Nanobody variants against a DUF1905 domain-containing protein

Target, a DUF1905 domain-containing protein from Actinomycetota: MEHEFEFDAQLRLWDARKSDSWTFADLPTSVADEIADLAEGVARGFGSVRVEVTIGTSTWRTSIFPGATTYVLPVKAAVRRAQGVEAGDVARVRLGLVDV

Starting nanobody, numbered sequentially along the chain: EVQLVESGGGLVQPGGSLRLSCAASGFTIGDAWISWVRQAPGKGLEWIGRIITGGTTNYNPSLKSLVTISRDNSKNTLYLQMNSLRAEDTATYYCARFDDLPFISSSGRFKYMGYWGQGTTVTVSS

The two are predicted to dock like this:
């Protein structure tokens, strides 16, 4: 990946009212600002960006989505199970931009 | 109370220009990511672009040549400058501060919860 970032992020639930709610990680604002600068021309939908993500031994492709002050990264159940993480935990995230 | 109020819409001739305003209250506009979104009659929402806290703007690639987003922090106001307007640009224009994350409906469409203005209508017609 030409543009790769590494950071810690706390996992959180999006909507606790749903039994199968999405779990997300907020990108640090400094990382999100850099990504926003680089993502001109490749943004999708409402400004989402395609990424390849590694947490522990799990690597997968997904999108990060614009939130109120930063990008948010969905962390799917298969990854959470494989890495033994849940909402409230801090995970070490390696993230690379796809198609930038 | 967080509020966003759009203004500046109206009737404009093809080829014309228009600047829309979005006045924010209840929060500092420079502390949030704010987007412009439009909805043409009978169509879905189309994201125009955004400005982030650091002032960087990002645009929908299909609209990038037609629009410019700017911000005046002293007036707590966001602007959308539109040029070379065409009939297809007829729409209701909204500014929005998204709450958190897009909700992906069962149909696969993104839905954003958060603070939206009432919209201002732009009609491009001779």
């Amino acid at each position: 990946m030409e543009h790769e970032f590494e950071f810690d992020a706390q996992l959180r639930l999006w909507d606790a009212r749903k039994s199968d709610s999405w779990t997300f990680a907020d990108l640090p604002t400094s990382v999100a600002d850099e990504i926003a600068d680089l993502a001109e021309g490749v943004a999708r939908g409402f400004g989402s960006v395609r990424v390849e993500v590694t947490i522990g031994t799990s690597t997968w492709r997904t999108s990060i989505f614009p939130g109120a002050t930063t990008y948010v990264l969905p962390v799917k159940a298969a990854v959470r199970r494989a890495q033994g993480v849940e909402a409230g935990d801090v995970a070490r995230v390696r993230l690379g931009l796809v198609d930038v | 109370e967080v509020q966003l109020v759009e203004s500046g819409g109206g009737l404009v001739q093809p080829g014309g220009s228009l600047r829309l305003s979005c006045a924010a209250s209840g929060f500092t506009i420079g502390d949030a990511w704010i987007s412009w979104v439009r909805q043409a009659p009978g169509k879905g929402l189309e994201w125009i672009g955004r400005i982030i806290t650091g002032g960087t703007t990002n645009y929908n690639p299909s609209l990038k040549s037609l629009v410019t987003i700017s911000r005046d922090n002293s007036k707590n106001t966001l602007y959308l400058q539109m040029n070379s307007l065409r009939a297809e640009d007829t729409a209701t224009y909204y500014c929005a501060r998204f709450d958190d994350l897009p909700f992906i409906s069962s149909s696969g469409r993104f839905k954003y919860m958060g603070y939206w203005g009432q919209g201002t209508t732009v009609t491009v017609s001779s």

All structures and outcomes below were computed predictions, with nothing measured in the lab.

The model suggested that W33S+R50W left affinity far lower than in the starting design, the first baseline. In CDR1, Trp33 had rested against target Ala32, Pro66 and Ala68 through Tyr71, while Arg50 in CDR2 had hydrogen-bonded to target Tyr71 and the Gly47 backbone. The variant could not be placed reliably, so its contacts and each mutation's share of the loss were unknown.

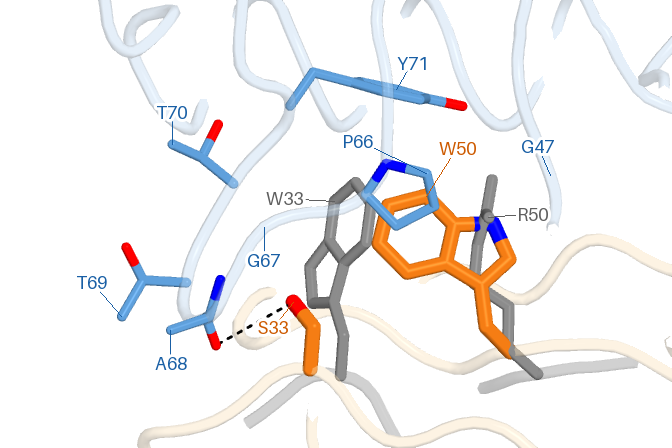
W33S+R50W near target Gly47 and Pro66 through Tyr71, with old side chains gray, new ones orange and target residues blue. Here and below, any dashes link polar atoms that lie close in one sampled model; a bond that most other predictions lack is treated as absent in the text.

The predicted interaction of the D99W+L101V variant kept about the strength of the baseline. In CDR3, Trp99 only grazed the target, as Asp99 had. The shorter Val101 gave up target Val72 but still met Trp14 and Phe24, which may have sufficed.

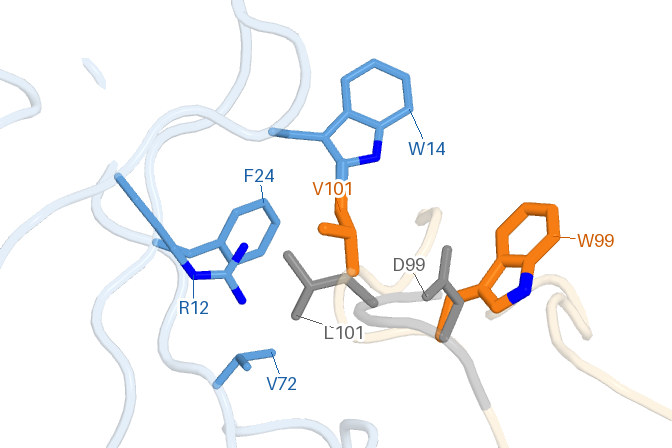
D99W+L101V with target Arg12, Trp14, Phe24 and Val72.

Following N58L, the modelled complex showed essentially unchanged binding. CDR2 residue 58 exchanged a hydrogen bond to the backbone of target Ala36 for nonpolar contact with the same residue, possibly an even trade.

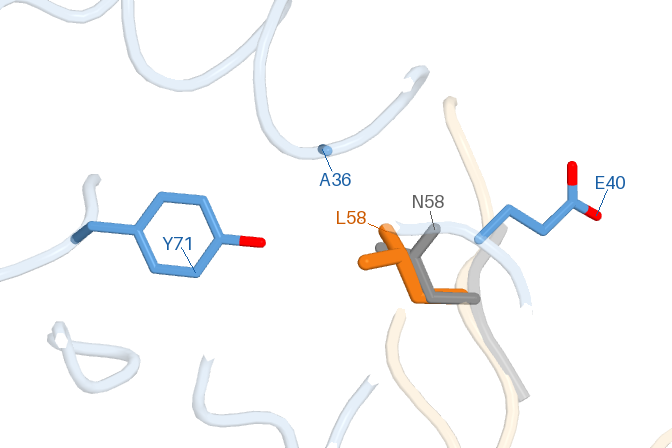
N58L with target Ala36, Glu40 and Tyr71.

Variant F103L came out about level in predicted affinity. In CDR3, Phe103 had only brushed target Trp14, whereas Leu103 lay against target Trp22, so the binder's aromatic ring seemed dispensable.

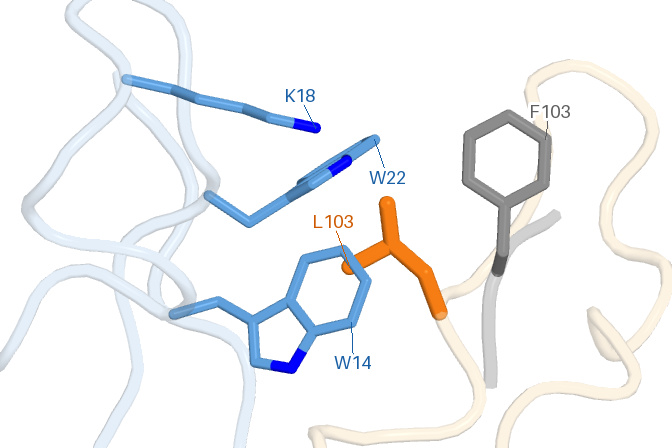
F103L with target Trp14, Lys18 and Trp22.

The A32Y change greatly helped predicted binding and entered the baseline. The binder's Ala32, in CDR1, had scarcely reached target Ala68, but Tyr32 lay against both Ala68 and Thr69. The larger ring probably covered more of the target loop already held by the binder's Trp33.

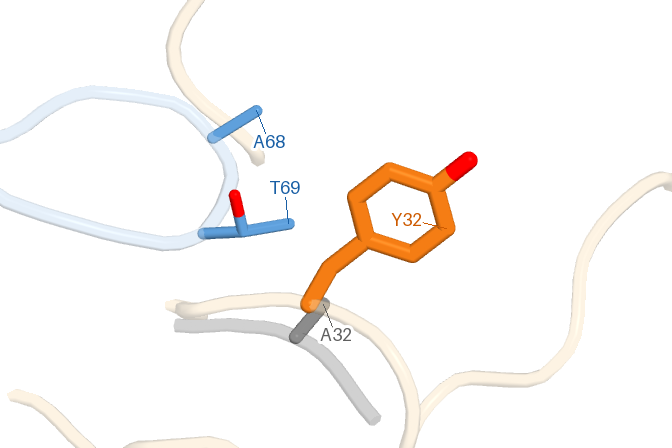
A32Y with target Ala68 and Thr69.

Relative to the baseline, N58S+S105P made the nanobody a far poorer predicted binder. Ser58 kept the hydrogen bond to target Ala36 but lost the packing that Asn58 made there in this baseline. In CDR3, Pro105 gained contact with target Trp22, although proline may also have constrained the loop unfavorably.

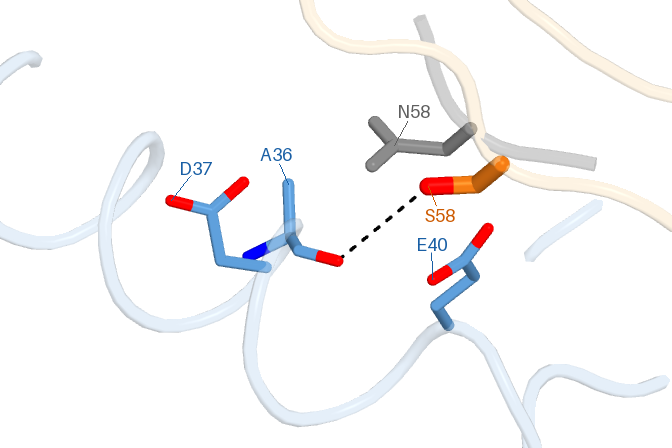
N58S with target Ala36, Asp37 and Glu40.

The model suggested that F110M left affinity about where it was. Met110 in CDR3 leaned on target Phe65 just as Phe110 had, so a flexible hydrophobic chain could apparently stand in for the ring.

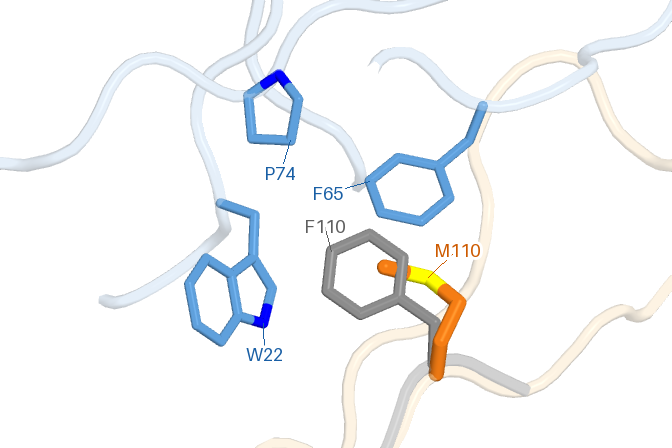
F110M with target Trp22, Phe65 and Pro74.

The predicted interaction of the T57N+F103V variant lost strength against the baseline. CDR2 residue 57 still only skimmed target Glu40, and binder residue 103 still met target Trp14. The contacts did not explain the loss.

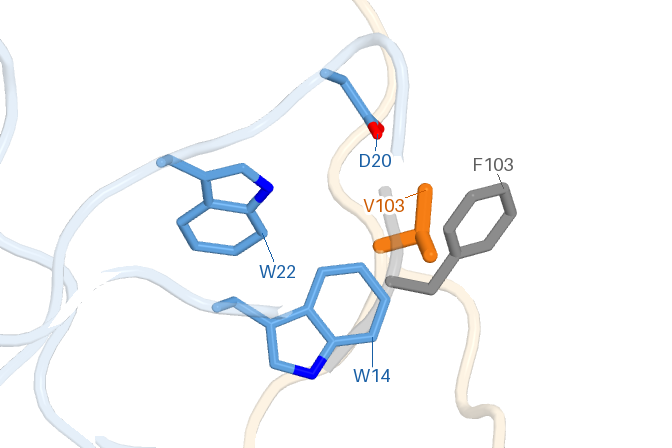
F103V with target Trp14, Asp20 and Trp22.

Following N58S+L101V, the modelled complex showed impaired binding. Ser58 again kept its hydrogen bond but lost packing against target Ala36, while Val101 retained target Trp14 and Phe24 and added Val72. Both pairs containing N58S had fared poorly and L101V had been tolerated earlier, making serine the likelier cause, though it was not tested alone.

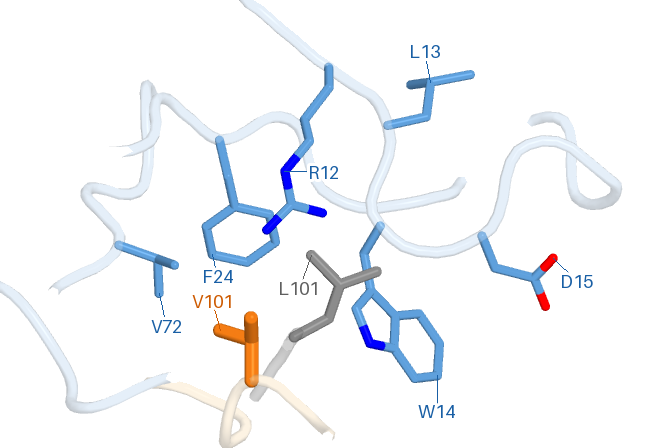
L101V with target Trp14, Phe24 and Val72.

Variant W33Y gave a large loss in predicted affinity. Tyr33 stayed against target Pro66 and Ala68 through Thr70, but no longer reached target Ala32 or Tyr71 and lost the hydrogen bond to the Thr69 backbone. The site appeared to need tryptophan's broad double ring and its NH donor.

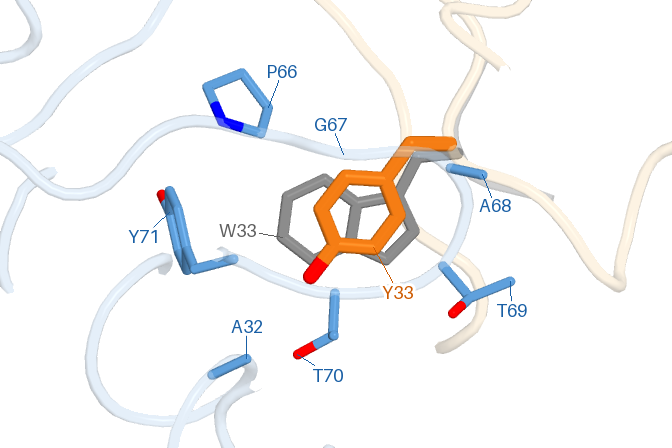
W33Y with target Ala32 and Pro66 through Tyr71.

The G54A+P102V change helped predicted binding, and both mutations joined the baseline. Ala54 in CDR2 came into slight contact with target Asp33, and CDR3 residue 102 shifted from target Val72 to Trp14. The binder's backbone gained hydrogen bonds from Phe98 to target Ala68 and from Leu101 to target Trp14. Removing proline may have let CDR3 settle better, but neither mutation was isolated.

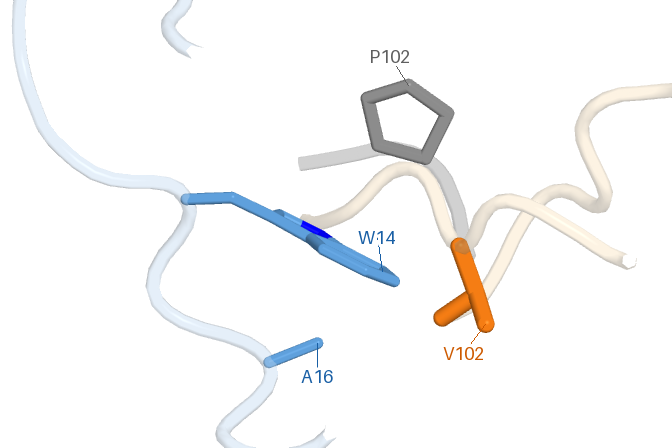
P102V with target Trp14 and Ala16, the old binder superposed on the new pose.

Relative to the baseline, F103I made the nanobody a roughly equivalent predicted binder. Ile103 kept the contact with target Trp22 and added Trp14, suggesting that extra hydrophobic contact here was worth little.

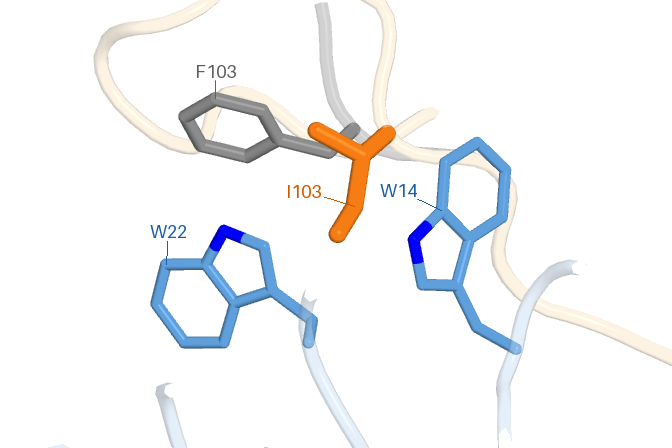
F103I with target Trp14 and Trp22.

The model suggested that Y32T+A54W left affinity far lower than before. Thr32 gave up the tyrosine's packing against target Ala68 and Thr69. Trp54 contacted and hydrogen-bonded to target Asp33, but the binder's nearby Thr56 lost touch with target Ala36. Given the effect of A32Y alone, removing the tyrosine probably contributed.

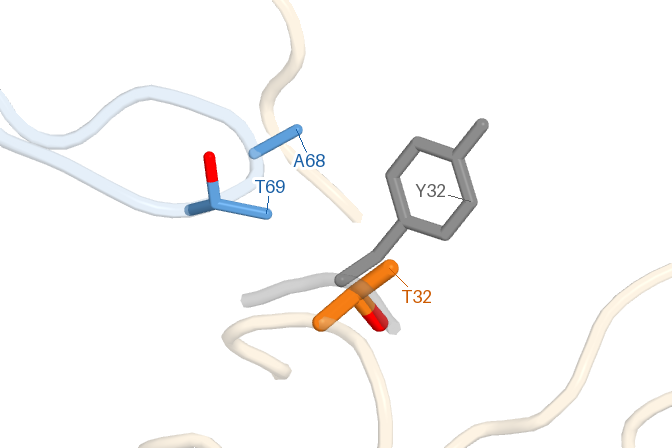
Y32T with target Ala68 and Thr69.

The predicted interaction of the I104D+M113V variant gained strength over the baseline, and both mutations were carried forward. Neither CDR3 position touched the target consistently before or after. Elsewhere in the loop, Asp100 gained a salt bridge to target Arg12 and Asp99 met target Ala68, while Leu101 lost its hydrogen bond to target Trp14. The benefit may have come through loop shape and could not be assigned to either mutation.

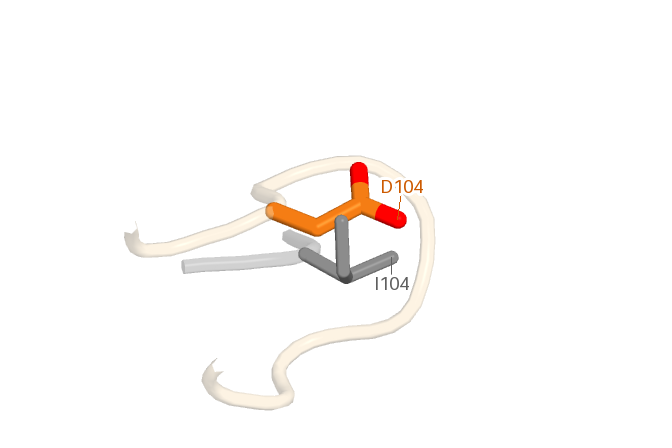
I104D, with no target residue near enough to draw.

Following W33F+I52R, the modelled complex showed impaired binding. In CDR2, Arg52 formed salt bridges with Asp33 and Asp37 on the target helix where Ile52 had packed. Phe33, however, lost target Ala32, Pro66 and Tyr71 and the hydrogen bond to Thr69, and the binder's Arg50 lost its bond to target Gly47. The new charge pairs apparently could not offset the smaller ring.

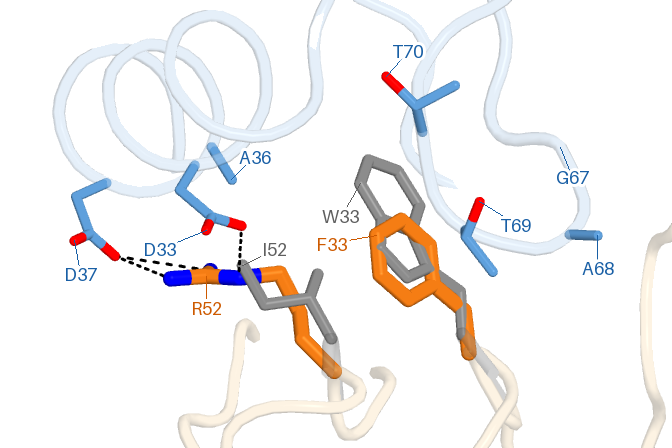
W33F+I52R with target Asp33, Ala36, Asp37 and Gly67 through Thr70.

Variant T57H gave a loss in predicted affinity. His57, like Thr57, hardly met target Glu40, but its neighbor Thr56 lost both its packing against target Ala36 and its hydrogen bond to Asp37. Threonine's branched side chain may have helped position this stretch of CDR2, which would also fit the result for T57N+F103V.

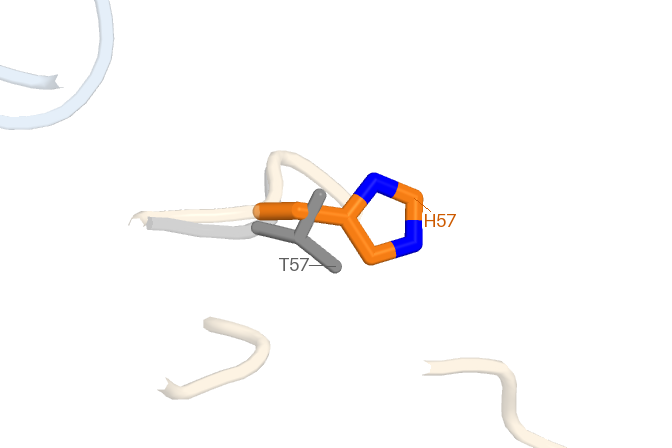
T57H, with no target residue near enough to draw.

The S105R+F110S change hurt predicted binding. In this baseline Phe110 sat among target Trp22, Phe24, Phe65 and Pro74, and the small, polar Ser110 held none of them. Arg105 only brushed target Asp20. Uncovering the hydrophobic patch was a plausible cause, although an effect of Arg105 could not be excluded.

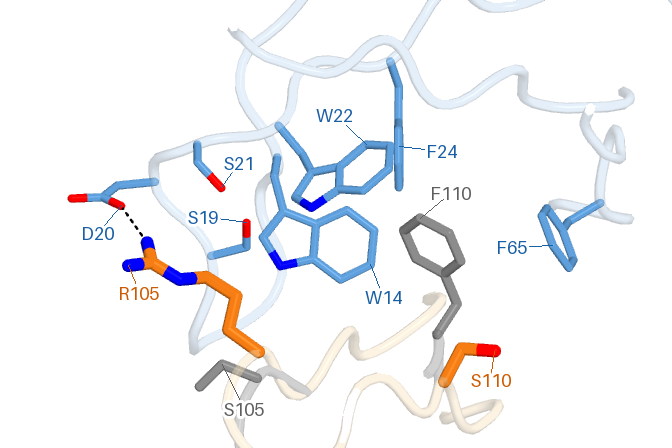
S105R+F110S with target Asp20, Trp22, Phe24 and Phe65.

Relative to the baseline, F98Y+F103E made the nanobody a far poorer predicted binder. Tyr98 kept target Phe46 and the backbone bond to Ala68 and added Pro66, but framework Trp47 lost its hydrogen bond to the target Phe46 backbone. Glu103 largely withdrew from target Trp14 and Trp22. A charge beside those rings, crowding by the added hydroxyl, or both could have been responsible.

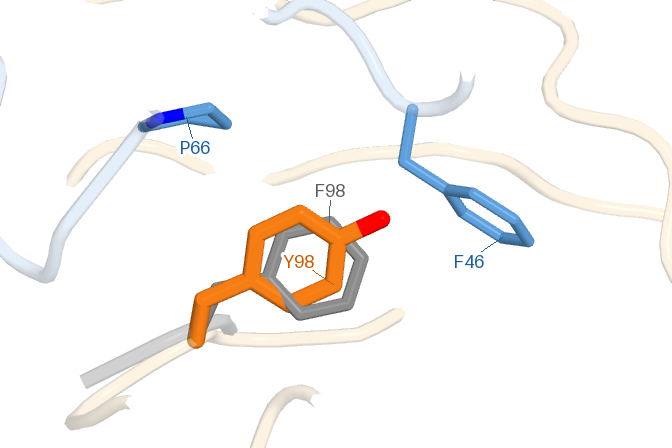
F98Y with target Phe46 and Pro66.

The model suggested that L101I+F103S left affinity about where it was, and the baseline was retained. Ile101 kept target Phe24 and Phe65 and added Val72 and Pro74, while Ser103 kept target Trp22 but lost Trp14. Either the changes balanced or binder position 103 needed little bulk.

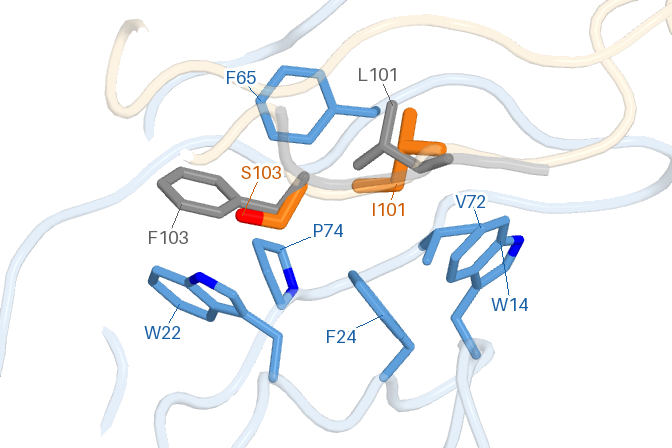
L101I+F103S with target Trp14, Trp22, Phe24, Phe65, Val72 and Pro74.

The best design overall carried A32Y+G54A+P102V+I104D+M113V. It ranked far above the start in predicted binding, and its interface was modelled with confidence.

Final nanobody: EVQLVESGGGLVQPGGSLRLSCAASGFTIGDYWISWVRQAPGKGLEWIGRIITAGTTNYNPSLKSLVTISRDNSKNTLYLQMNSLRAEDTATYYCARFDDLVFDSSSGRFKYVGYWGQGTTVTVSS

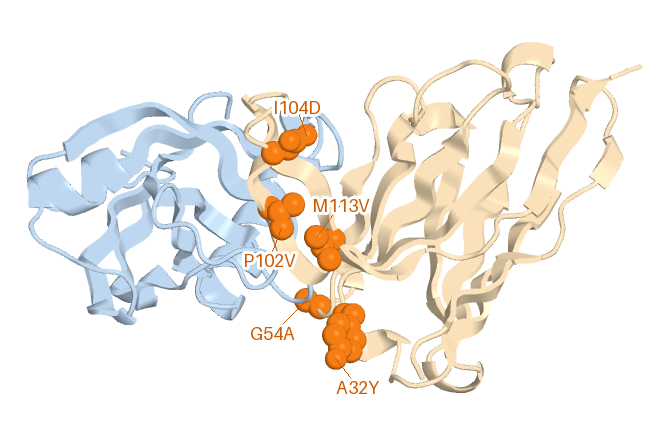
The whole final complex, with the target pale blue, the binder pale orange and side chains that differ from the start as orange spheres.

The predictions most clearly favored large aromatic side chains in CDR1 against the target loop around Ala68 and Thr69: tyrosine at binder position 32 and tryptophan at 33. In CDR3, they favored hydrophobic cover for target Trp14, Trp22, Phe24 and Phe65, supplied by an aliphatic residue at 101, Val102, and phenylalanine at 110, where methionine was also tolerated. Binder position 103 accepted leucine, isoleucine or, alongside Ile101, serine. The binder's Ala54 with Val102, and Asp104 with Val113, were favored as pairs.

In the best model, the binder's Leu45, Trp47, Phe98 and Tyr112 also surrounded target Phe46. Its Arg50, Thr56 and Asn58 supplied hydrogen bonds, and its Lys64 and Asp100 paired with target Glu40 and Arg12, though most of these positions were never varied alone. The predictions argued against shrinking the binder's Trp33 or Tyr32 and against replacing Thr57. With less certainty, because the mutations came in pairs, they also disfavored serine at 58 or 110, proline or arginine at 105, and Tyr98 combined with Glu103.